# Shaping a nanobody against a DUF1476 domain-containing protein

The target, a DUF1476 domain-containing protein from Alphaproteobacteria: MKHATASSTAPASGIDADPRDNVIAYRNMLAGLWASRLMQIPDDAIQSYVAAVHQADLGEPRCDGVVEKLFGDLNRCGVSISREEVRRKLCEFHSRAIMQTRETD

The starting nanobody: QVQLVESGGGLVQAGGSLRLSCGASGTISSFYEMGWYRQASGKQRELVASIHVLGIITYADSVKGRFTISRDNAKNTVYLQMNSLKPEDTAVYYCKASRKRGGSTYDYWGQGTQVTVSS

Backbone model:
Amino acid sequence: MKHATASSTAPASGIDADPRDNVIAYRNMLAGLWASRLMQIPDDAIQSYVAAVHQADLGEPRCDGVVEKLFGDLNRCGVSISREEVRRKLCEFHSRAIMQTRETD
Amino acid sequence: QVQLVESGGGLVQAGGSLRLSCGASGTISSFYEMGWYRQASGKQRELVASIHVLGIITYADSVKGRFTISRDNAKNTVYLQMNSLKPEDTAVYYCKASRKRGGSTYDYWGQGTQVTVSS
């Protein structure tokens, strides 16, 4: 089955960081910030929520944990959104994280 | 139309306890946040405690360890257990609930219930 996993890795000017680790961290941060705004999470709890998004990413294949967390939390707060829409937003954030990582090089 | 009804206020001696309740009318249970604010005579209304539907709780520093907020999502009701009451807790206590509808946020306020703590 064909996936976009054969993407060319853009050369990073730094040699110490794995760009994919940075991309995933930025993606999860963007997703957590986006969801926090929609859910009206108090400002002093936003950092904790972003950390919880990172934790949901651990131990699950790909981003399934993040999708389930965001989907569940958003719907409990009255934000009507489907799993498909959440996944689409995560793909958008992933693309933005890739661009942001390249811009900071 | 959503209406919030507070109950449980009254007169109590310092060191005593009161339990406030606030119920929301209607069949909707989509409040993402409910909470309590208070206003003492001559002062601005201040947050006492709030509880987010995801379980995030905020307390004012002045009530931490003495007050406990909880909610019953099935009854659309929020409670404030107030222990070790002090005269400075004397105020009108207001219930607030917030919900999302049609992409907009709506806040609702109760009429308030008087809490008076005598020394």

The target site comprises Leu38, Met39, Ala45, Tyr49, Asp73, Arg76 and Cys77 in helices, with Gln40, Ile41, Pro42, Gly78 and Val79 in loops. The nanobody meets it with Tyr32 in CDR1, His52, Val53, Leu54 and Ile56 in CDR2, and Lys100 in CDR3. Numbering is sequential along each chain and follows no antibody scheme. All structures and binding effects here are computed, and only experiments could confirm them.

## 1. K100L

Lys100 in CDR3 hydrogen-bonds to the backbone of target Leu38 and rests against Met39 and Val79. What happens when it becomes leucine?

Result: Predicted affinity is higher, and this candidate becomes the working design. Leu100 loses the hydrogen bond and only grazes target Leu38 to Gln40 and Cys77 to Val79, while binder Thr105 gains contact with Gln40. This largely nonpolar patch may accommodate leucine more easily than a charge.

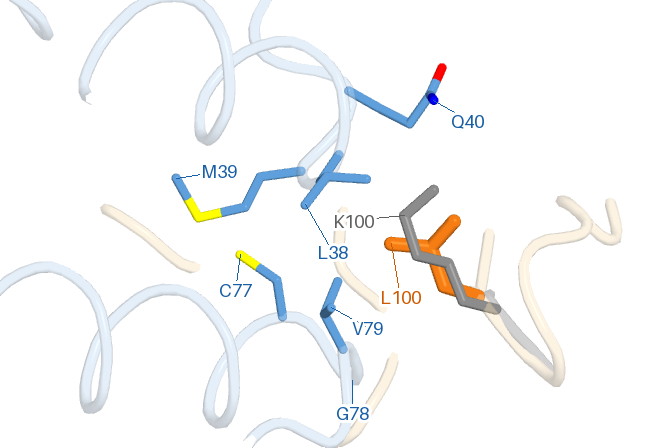
K100L beside target Leu38 to Gln40 and Cys77 to Val79, with the old side chain gray, the new one orange and the target blue. In every panel, a dashed line is a polar contact in that particular model; the text follows the consensus of the predictions, so the two can differ.

## 2. S30N, T58D, T105I

Ser30 in CDR1 has no steady target contact, Thr58 in CDR2 brushes target Pro42, and Thr105 in CDR3 lies against Gln40. How do an amide, an acid and a hydrophobic side chain fare in their places?

Result: Predicted binding is much weaker, with no reliable placement on the target. Isoleucine may suit polar Gln40 poorly, but the three changes cannot be separated.

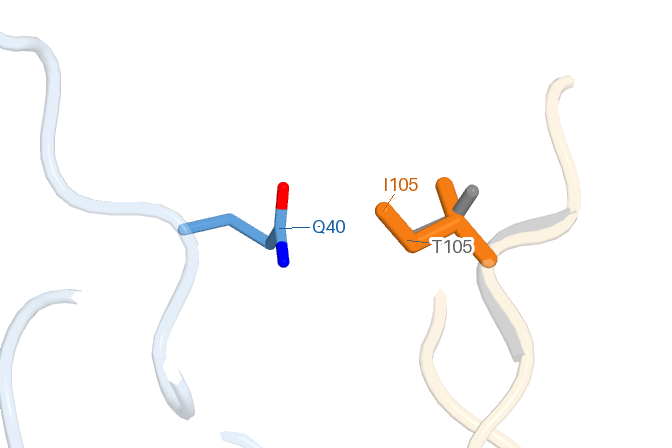
T105I near target Gln40, overlaid on the working design's pose.

## 3. Y32F, L54I, L100F

Binder Tyr32 contacts target Gln40 and Cys77, Leu54 sits against Met39, Asp73, Arg76 and Cys77, and Leu100 lightly touches its patch. What does reshaping all three do?

Result: The candidate comes out behind in the prediction. Phe32 keeps the tyrosine's partners, Phe100 presses against Met39, Gln40, Cys77 and Val79, and binder Thr105 hydrogen-bonds to Gln40. Ile54 keeps Asp73 but exchanges its other partners for Ile41 and Tyr49, a shift that may outweigh those gains.

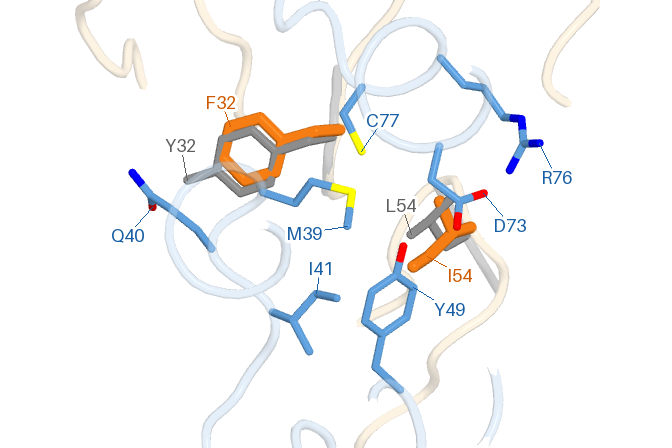
L54I and Y32F among target Met39, Gln40, Ile41, Tyr49, Asp73, Arg76 and Cys77.

## 4. S30E, L54R, L100Q

Binder Ser30 has no regular partner, Leu54 nestles between target Met39 and the Asp73 to Cys77 stretch, and Leu100 skims the region around Val79. What if all three become charged or polar?

Result: Predicted affinity decreases sharply, and no dependable complex emerges. Arginine could in principle pair with Asp73, but it also brings charge close to Met39 and Arg76. Any of the changes could be responsible.

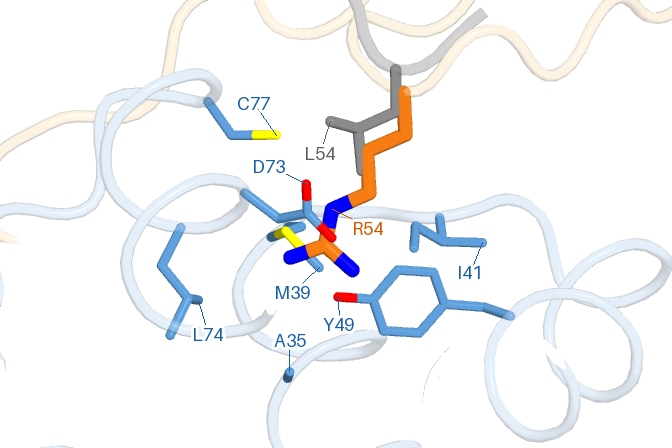
L54R overlaid on the working design's pose, near target Met39, Ile41, Tyr49, Asp73 and Cys77.

## 5. Y32L

Tyr32 in CDR1 leans on target Gln40 and Cys77. How does a smaller, nonaromatic side chain compare?

Result: The change is predicted to be beneficial and joins K100L in the working design. Leu32 keeps both partners, and binder Thr105 goes from simple contact with Gln40 to a hydrogen bond. The ring appears unnecessary, and leucine may let neighboring residues settle more comfortably.

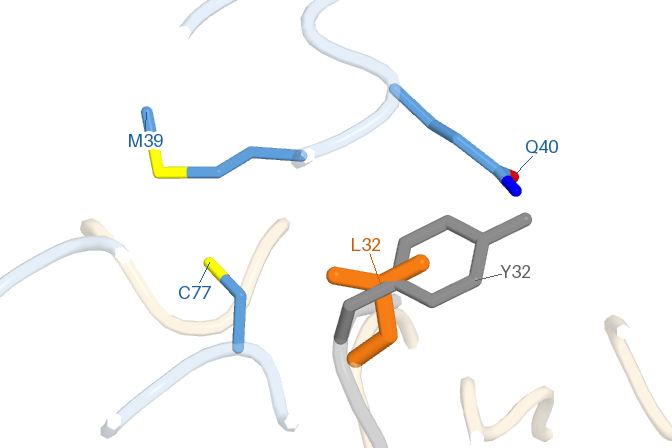
Y32L beside target Met39, Gln40 and Cys77.

## 6. S30L

Binder Ser30 now makes glancing contact with target Arg76. What does a larger, hydrophobic residue do at this edge?

Result: Predicted affinity is far lower. Leu30 finds no steady partner, and losing so faint a contact hardly explains the drop. Serine may help CDR1 hold its shape, which would also fit the candidates carrying asparagine or glutamate here.

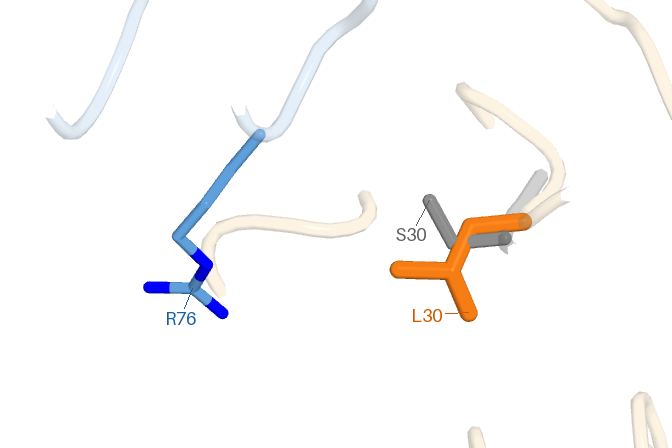
S30L near target Arg76.

## 7. T58I, L100F, T105A

Binder Thr58 grazes target Pro42, Leu100 skims Leu38, Gln40 and Cys77 to Val79, and Thr105 hydrogen-bonds to Gln40. What follows from removing both hydroxyls and adding a ring?

Result: The candidate falls far behind in the prediction, and its binding position is uncertain. Alanine cannot form the threonine's side-chain hydrogen bond, a plausible cost, although the other changes may contribute.

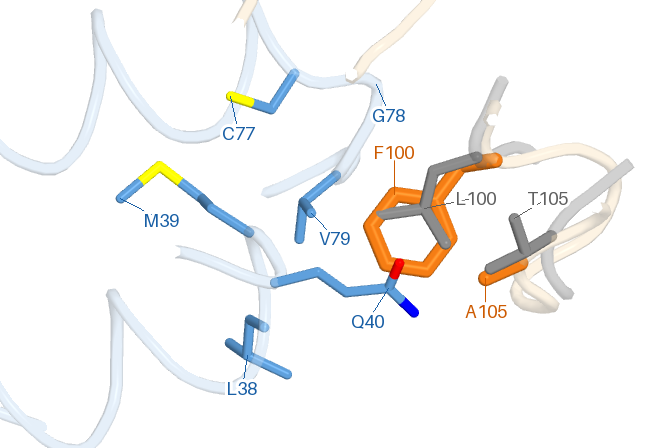
L100F and T105A with target Leu38 to Gln40 and Cys77 to Val79.

## 8. L32I, L100V, T105L

Binder Leu32 contacts target Gln40 and Cys77, Leu100 lightly touches both, and Thr105 bonds to Gln40. How does a different set of aliphatic side chains fit?

Result: Together the changes are predicted to be strongly deleterious. Ile32 adds Met39 and Val100 keeps the same faint contacts, but Leu105 merely brushes Gln40. The missing hydrogen bond is the clearest loss, though it is not tested alone.

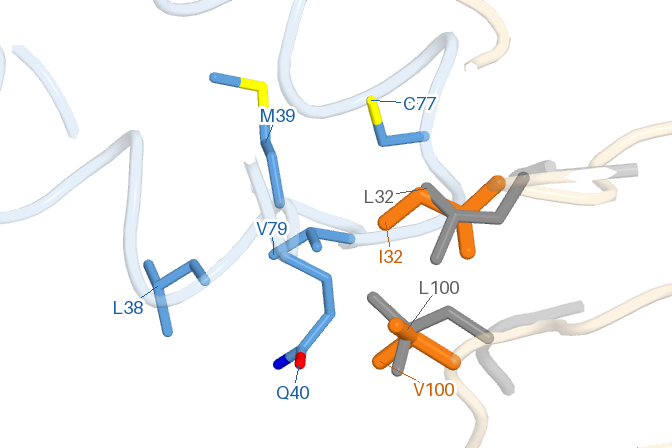
L32I and L100V beside target Leu38, Met39, Gln40, Cys77 and Val79.

## 9. H52M, V53W, T58W

In CDR2, His52 hydrogen-bonds to the backbone of target Met39, Val53 rests on Cys77, and Thr58 just reaches Pro42. What do methionine and two tryptophans make of this surface?

Result: Predicted binding is far weaker, without a trustworthy pose. Methionine cannot replace the histidine's hydrogen bond, and the large rings may crowd the interface. Their separate effects are unknown.

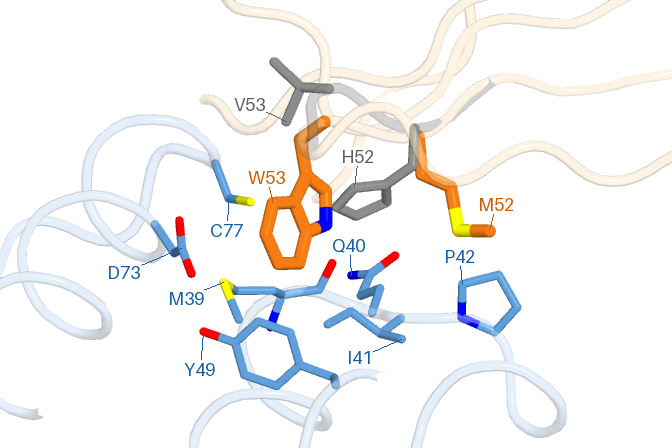
V53W and H52M overlaid on the working design's pose, near target Met39 to Pro42, Tyr49, Asp73 and Cys77.

## 10. L54E, T58E, T105L

Binder Leu54 touches target Met39, Asp73, Arg76 and Cys77, Thr58 brushes Pro42, and Thr105 bonds to Gln40. What is the effect of two acids and a leucine?

Result: Predicted affinity drops steeply, and the nanobody has no well-defined placement. Glu54 might attract Arg76 but would also sit near negative Asp73, while Leu105 lacks a hydroxyl for Gln40. No single change can be blamed.

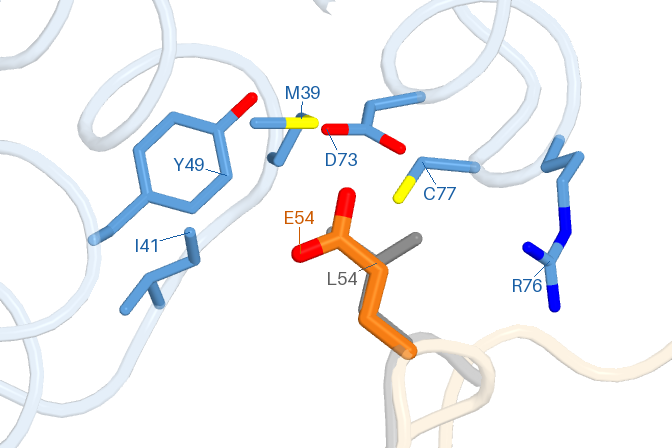
L54E overlaid on the working design's pose, among target Met39, Ile41, Tyr49, Asp73, Arg76 and Cys77.

## 11. S104E

Ser104 in CDR3 has no lasting contact with the target. Does a negative charge here matter?

Result: The change is predicted to be neutral, and the working design keeps its serine. Glu104 also stays clear of the target, so its charge probably faces solvent.

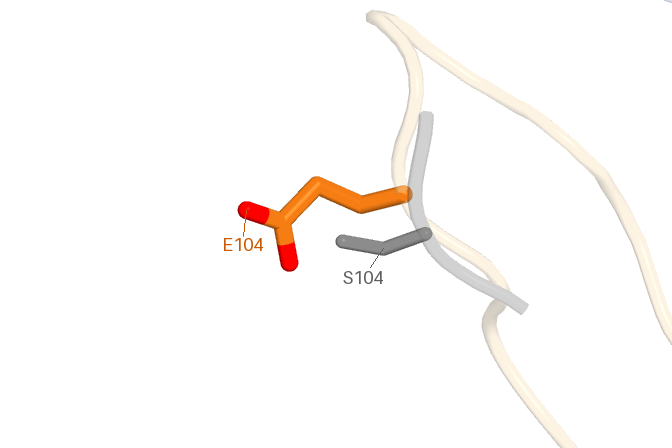
S104E, with no target residue close enough to be drawn.

## 12. V53L

Val53 in CDR2 sits against target Cys77. What does one more carbon, with the branch farther from the backbone, do?

Result: Predicted affinity is much lower, even though Leu53 reaches Arg76 as well as Cys77. The contacts do not explain the loss. The loop may prefer a side chain that branches at the beta carbon, as valine does.

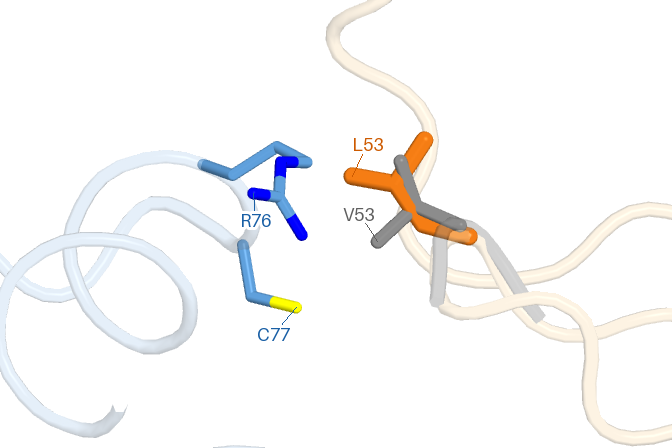
V53L against target Arg76 and Cys77.

## 13. L54N

Leu54 in CDR2 lies among target Met39, Asp73, Arg76 and Cys77. How does asparagine, similar in outline but polar, compare?

Result: The change is predicted to be highly deleterious, leaving no credible pose. Burying an amide against methionine and cysteine probably costs hydration without supplying good hydrogen bonds in return.

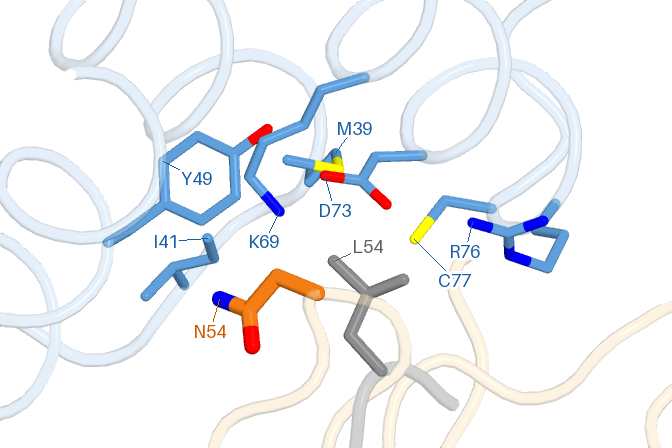
L54N among target Met39, Ile41, Tyr49, Asp73, Arg76 and Cys77.

## 14. L54Y

Binder Leu54 spans the space between target Met39 and the helix bearing Asp73, Arg76 and Cys77. What happens with an aromatic ring there?

Result: This candidate comes out well behind in the prediction, by a large margin, and cannot be placed with confidence. Tyrosine may be too long and rigid for the space.

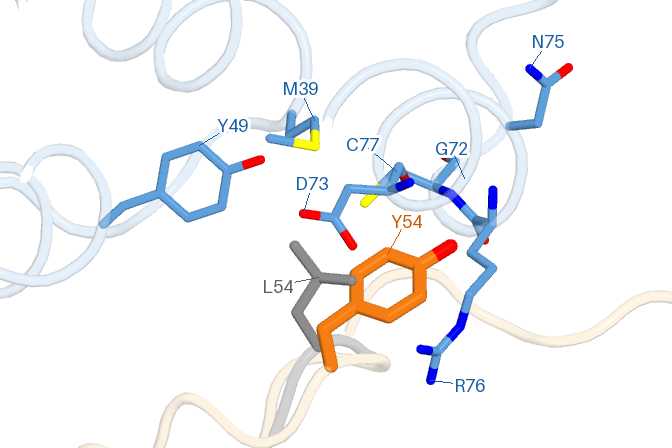
L54Y overlaid on the working design's pose, near target Met39, Tyr49, Asp73, Arg76 and Cys77.

## 15. L54V

Binder Leu54 again starts in contact with target Met39, Asp73, Arg76 and Cys77. How does the shorter, still hydrophobic valine fare?

Result: Predicted affinity decreases greatly, and the binding arrangement is unresolved. Hydrophobicity alone seems insufficient, perhaps because valine lacks the reach to fill the space.

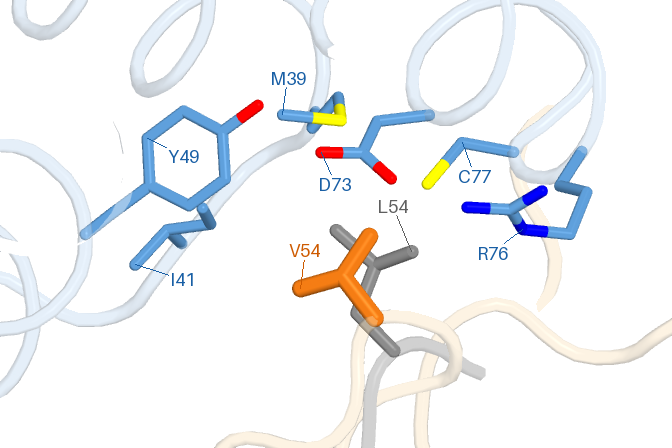
L54V among target Met39, Ile41, Tyr49, Asp73, Arg76 and Cys77.

## 16. E33S, V53I, S104E

Glu33 in CDR1 and Ser104 in CDR3 have no steady target partners, while Val53 contacts target Cys77. What comes of moving an acid from one loop to another while lengthening the valine?

Result: Predicted affinity increases, and all three changes enter the working design. Ile53 lies against Arg76 and Cys77, and its backbone hydrogen-bonds to Arg76. Ser33 and Glu104 make no steady contact. Isoleucine adds reach while keeping the beta branch that leucine lacks, which may explain the gain. However, although S104E alone is predicted to be neutral, the effects of V53I and E33S remain entangled.

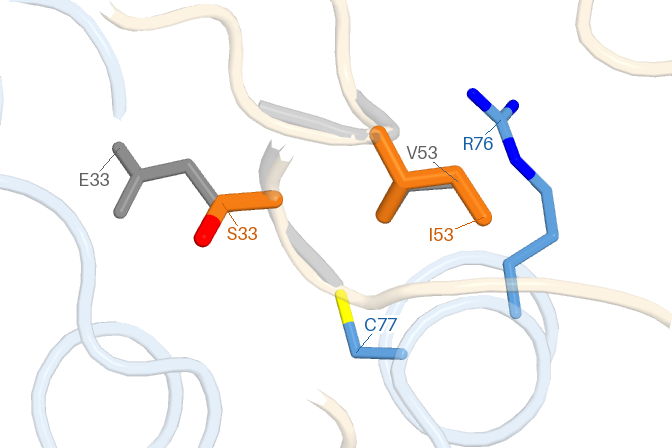
V53I and E33S, with target Arg76 and Cys77.

## 17. L54V

With Ile53 now beside it, binder Leu54 still contacts target Met39, Asp73, Arg76 and Cys77. How does valine fare in this setting?

Result: Predicted binding is much weaker, so leucine stays. Val54 retains only Asp73, while binder His52 gains contact with Ile41 and Ile56 loses Pro42. The shorter side chain apparently cannot bridge the site, and CDR2 seems to shift in response.

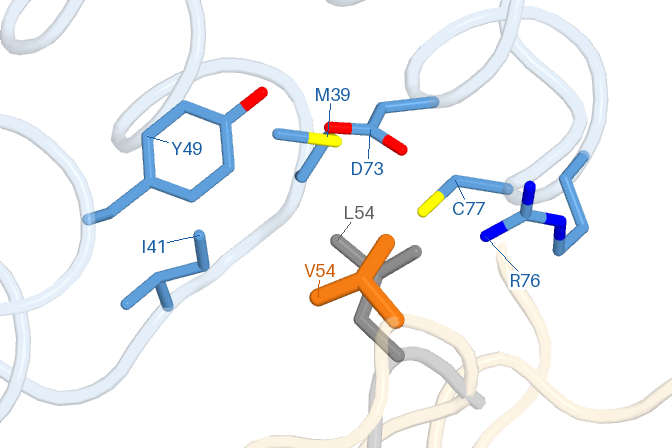
L54V surrounded by target Met39, Ile41, Tyr49, Asp73, Arg76 and Cys77.

## What this target wants

Candidate 16 is the best overall, carrying Y32L, E33S, V53I, K100L and S104E. Its predicted binding is far stronger than that of the starting nanobody, and its interface is modelled with confidence.

Its sequence: QVQLVESGGGLVQAGGSLRLSCGASGTISSFLSMGWYRQASGKQRELVASIHILGIITYADSVKGRFTISRDNAKNTVYLQMNSLKPEDTAVYYCKASRLRGGETYDYWGQGTQVTVSS

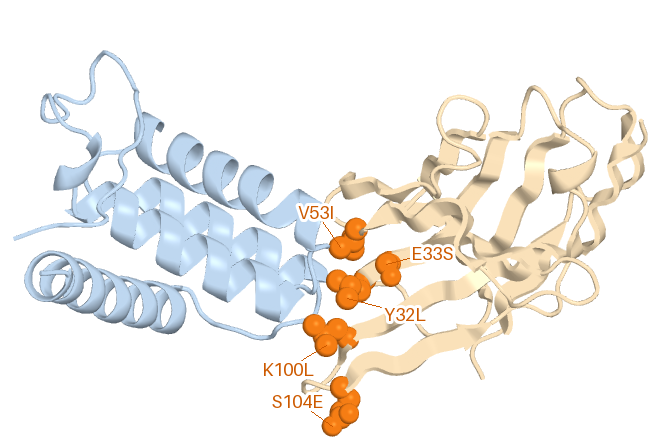
The whole final complex, with the target pale blue, the binder pale orange and the side chains that differ from the start as orange spheres.

The predictions favor an interface centered on CDR2, with closely fitted aliphatic side chains. Binder position 54 wants leucine, bridging target Met39, Asp73, Arg76 and Cys77. Position 53 appears to want a beta-branched residue, with isoleucine against Arg76 and Cys77 in the best design. Binder Ile56, never varied, covers Ile41, Pro42 and Ala45. Outside CDR2, leucine is favored over tyrosine at 32, against target Met39, Gln40 and Cys77, and over lysine at 100.

Polar contacts complete the modelled interface: binder His52 bonds to the backbone of Met39, the Ile53 backbone to Arg76, and Thr105 to Gln40. Keeping His52 and Thr105, along with Thr58, looks prudent, although their replacements appear only in combinations. Position 104 tolerates serine or glutamate.

The predictions argue most clearly against shorter, polar or aromatic residues at 54, and against leucine at 53 or 30. On this target they favor the right shape in each position over added bulk or hydrophobicity.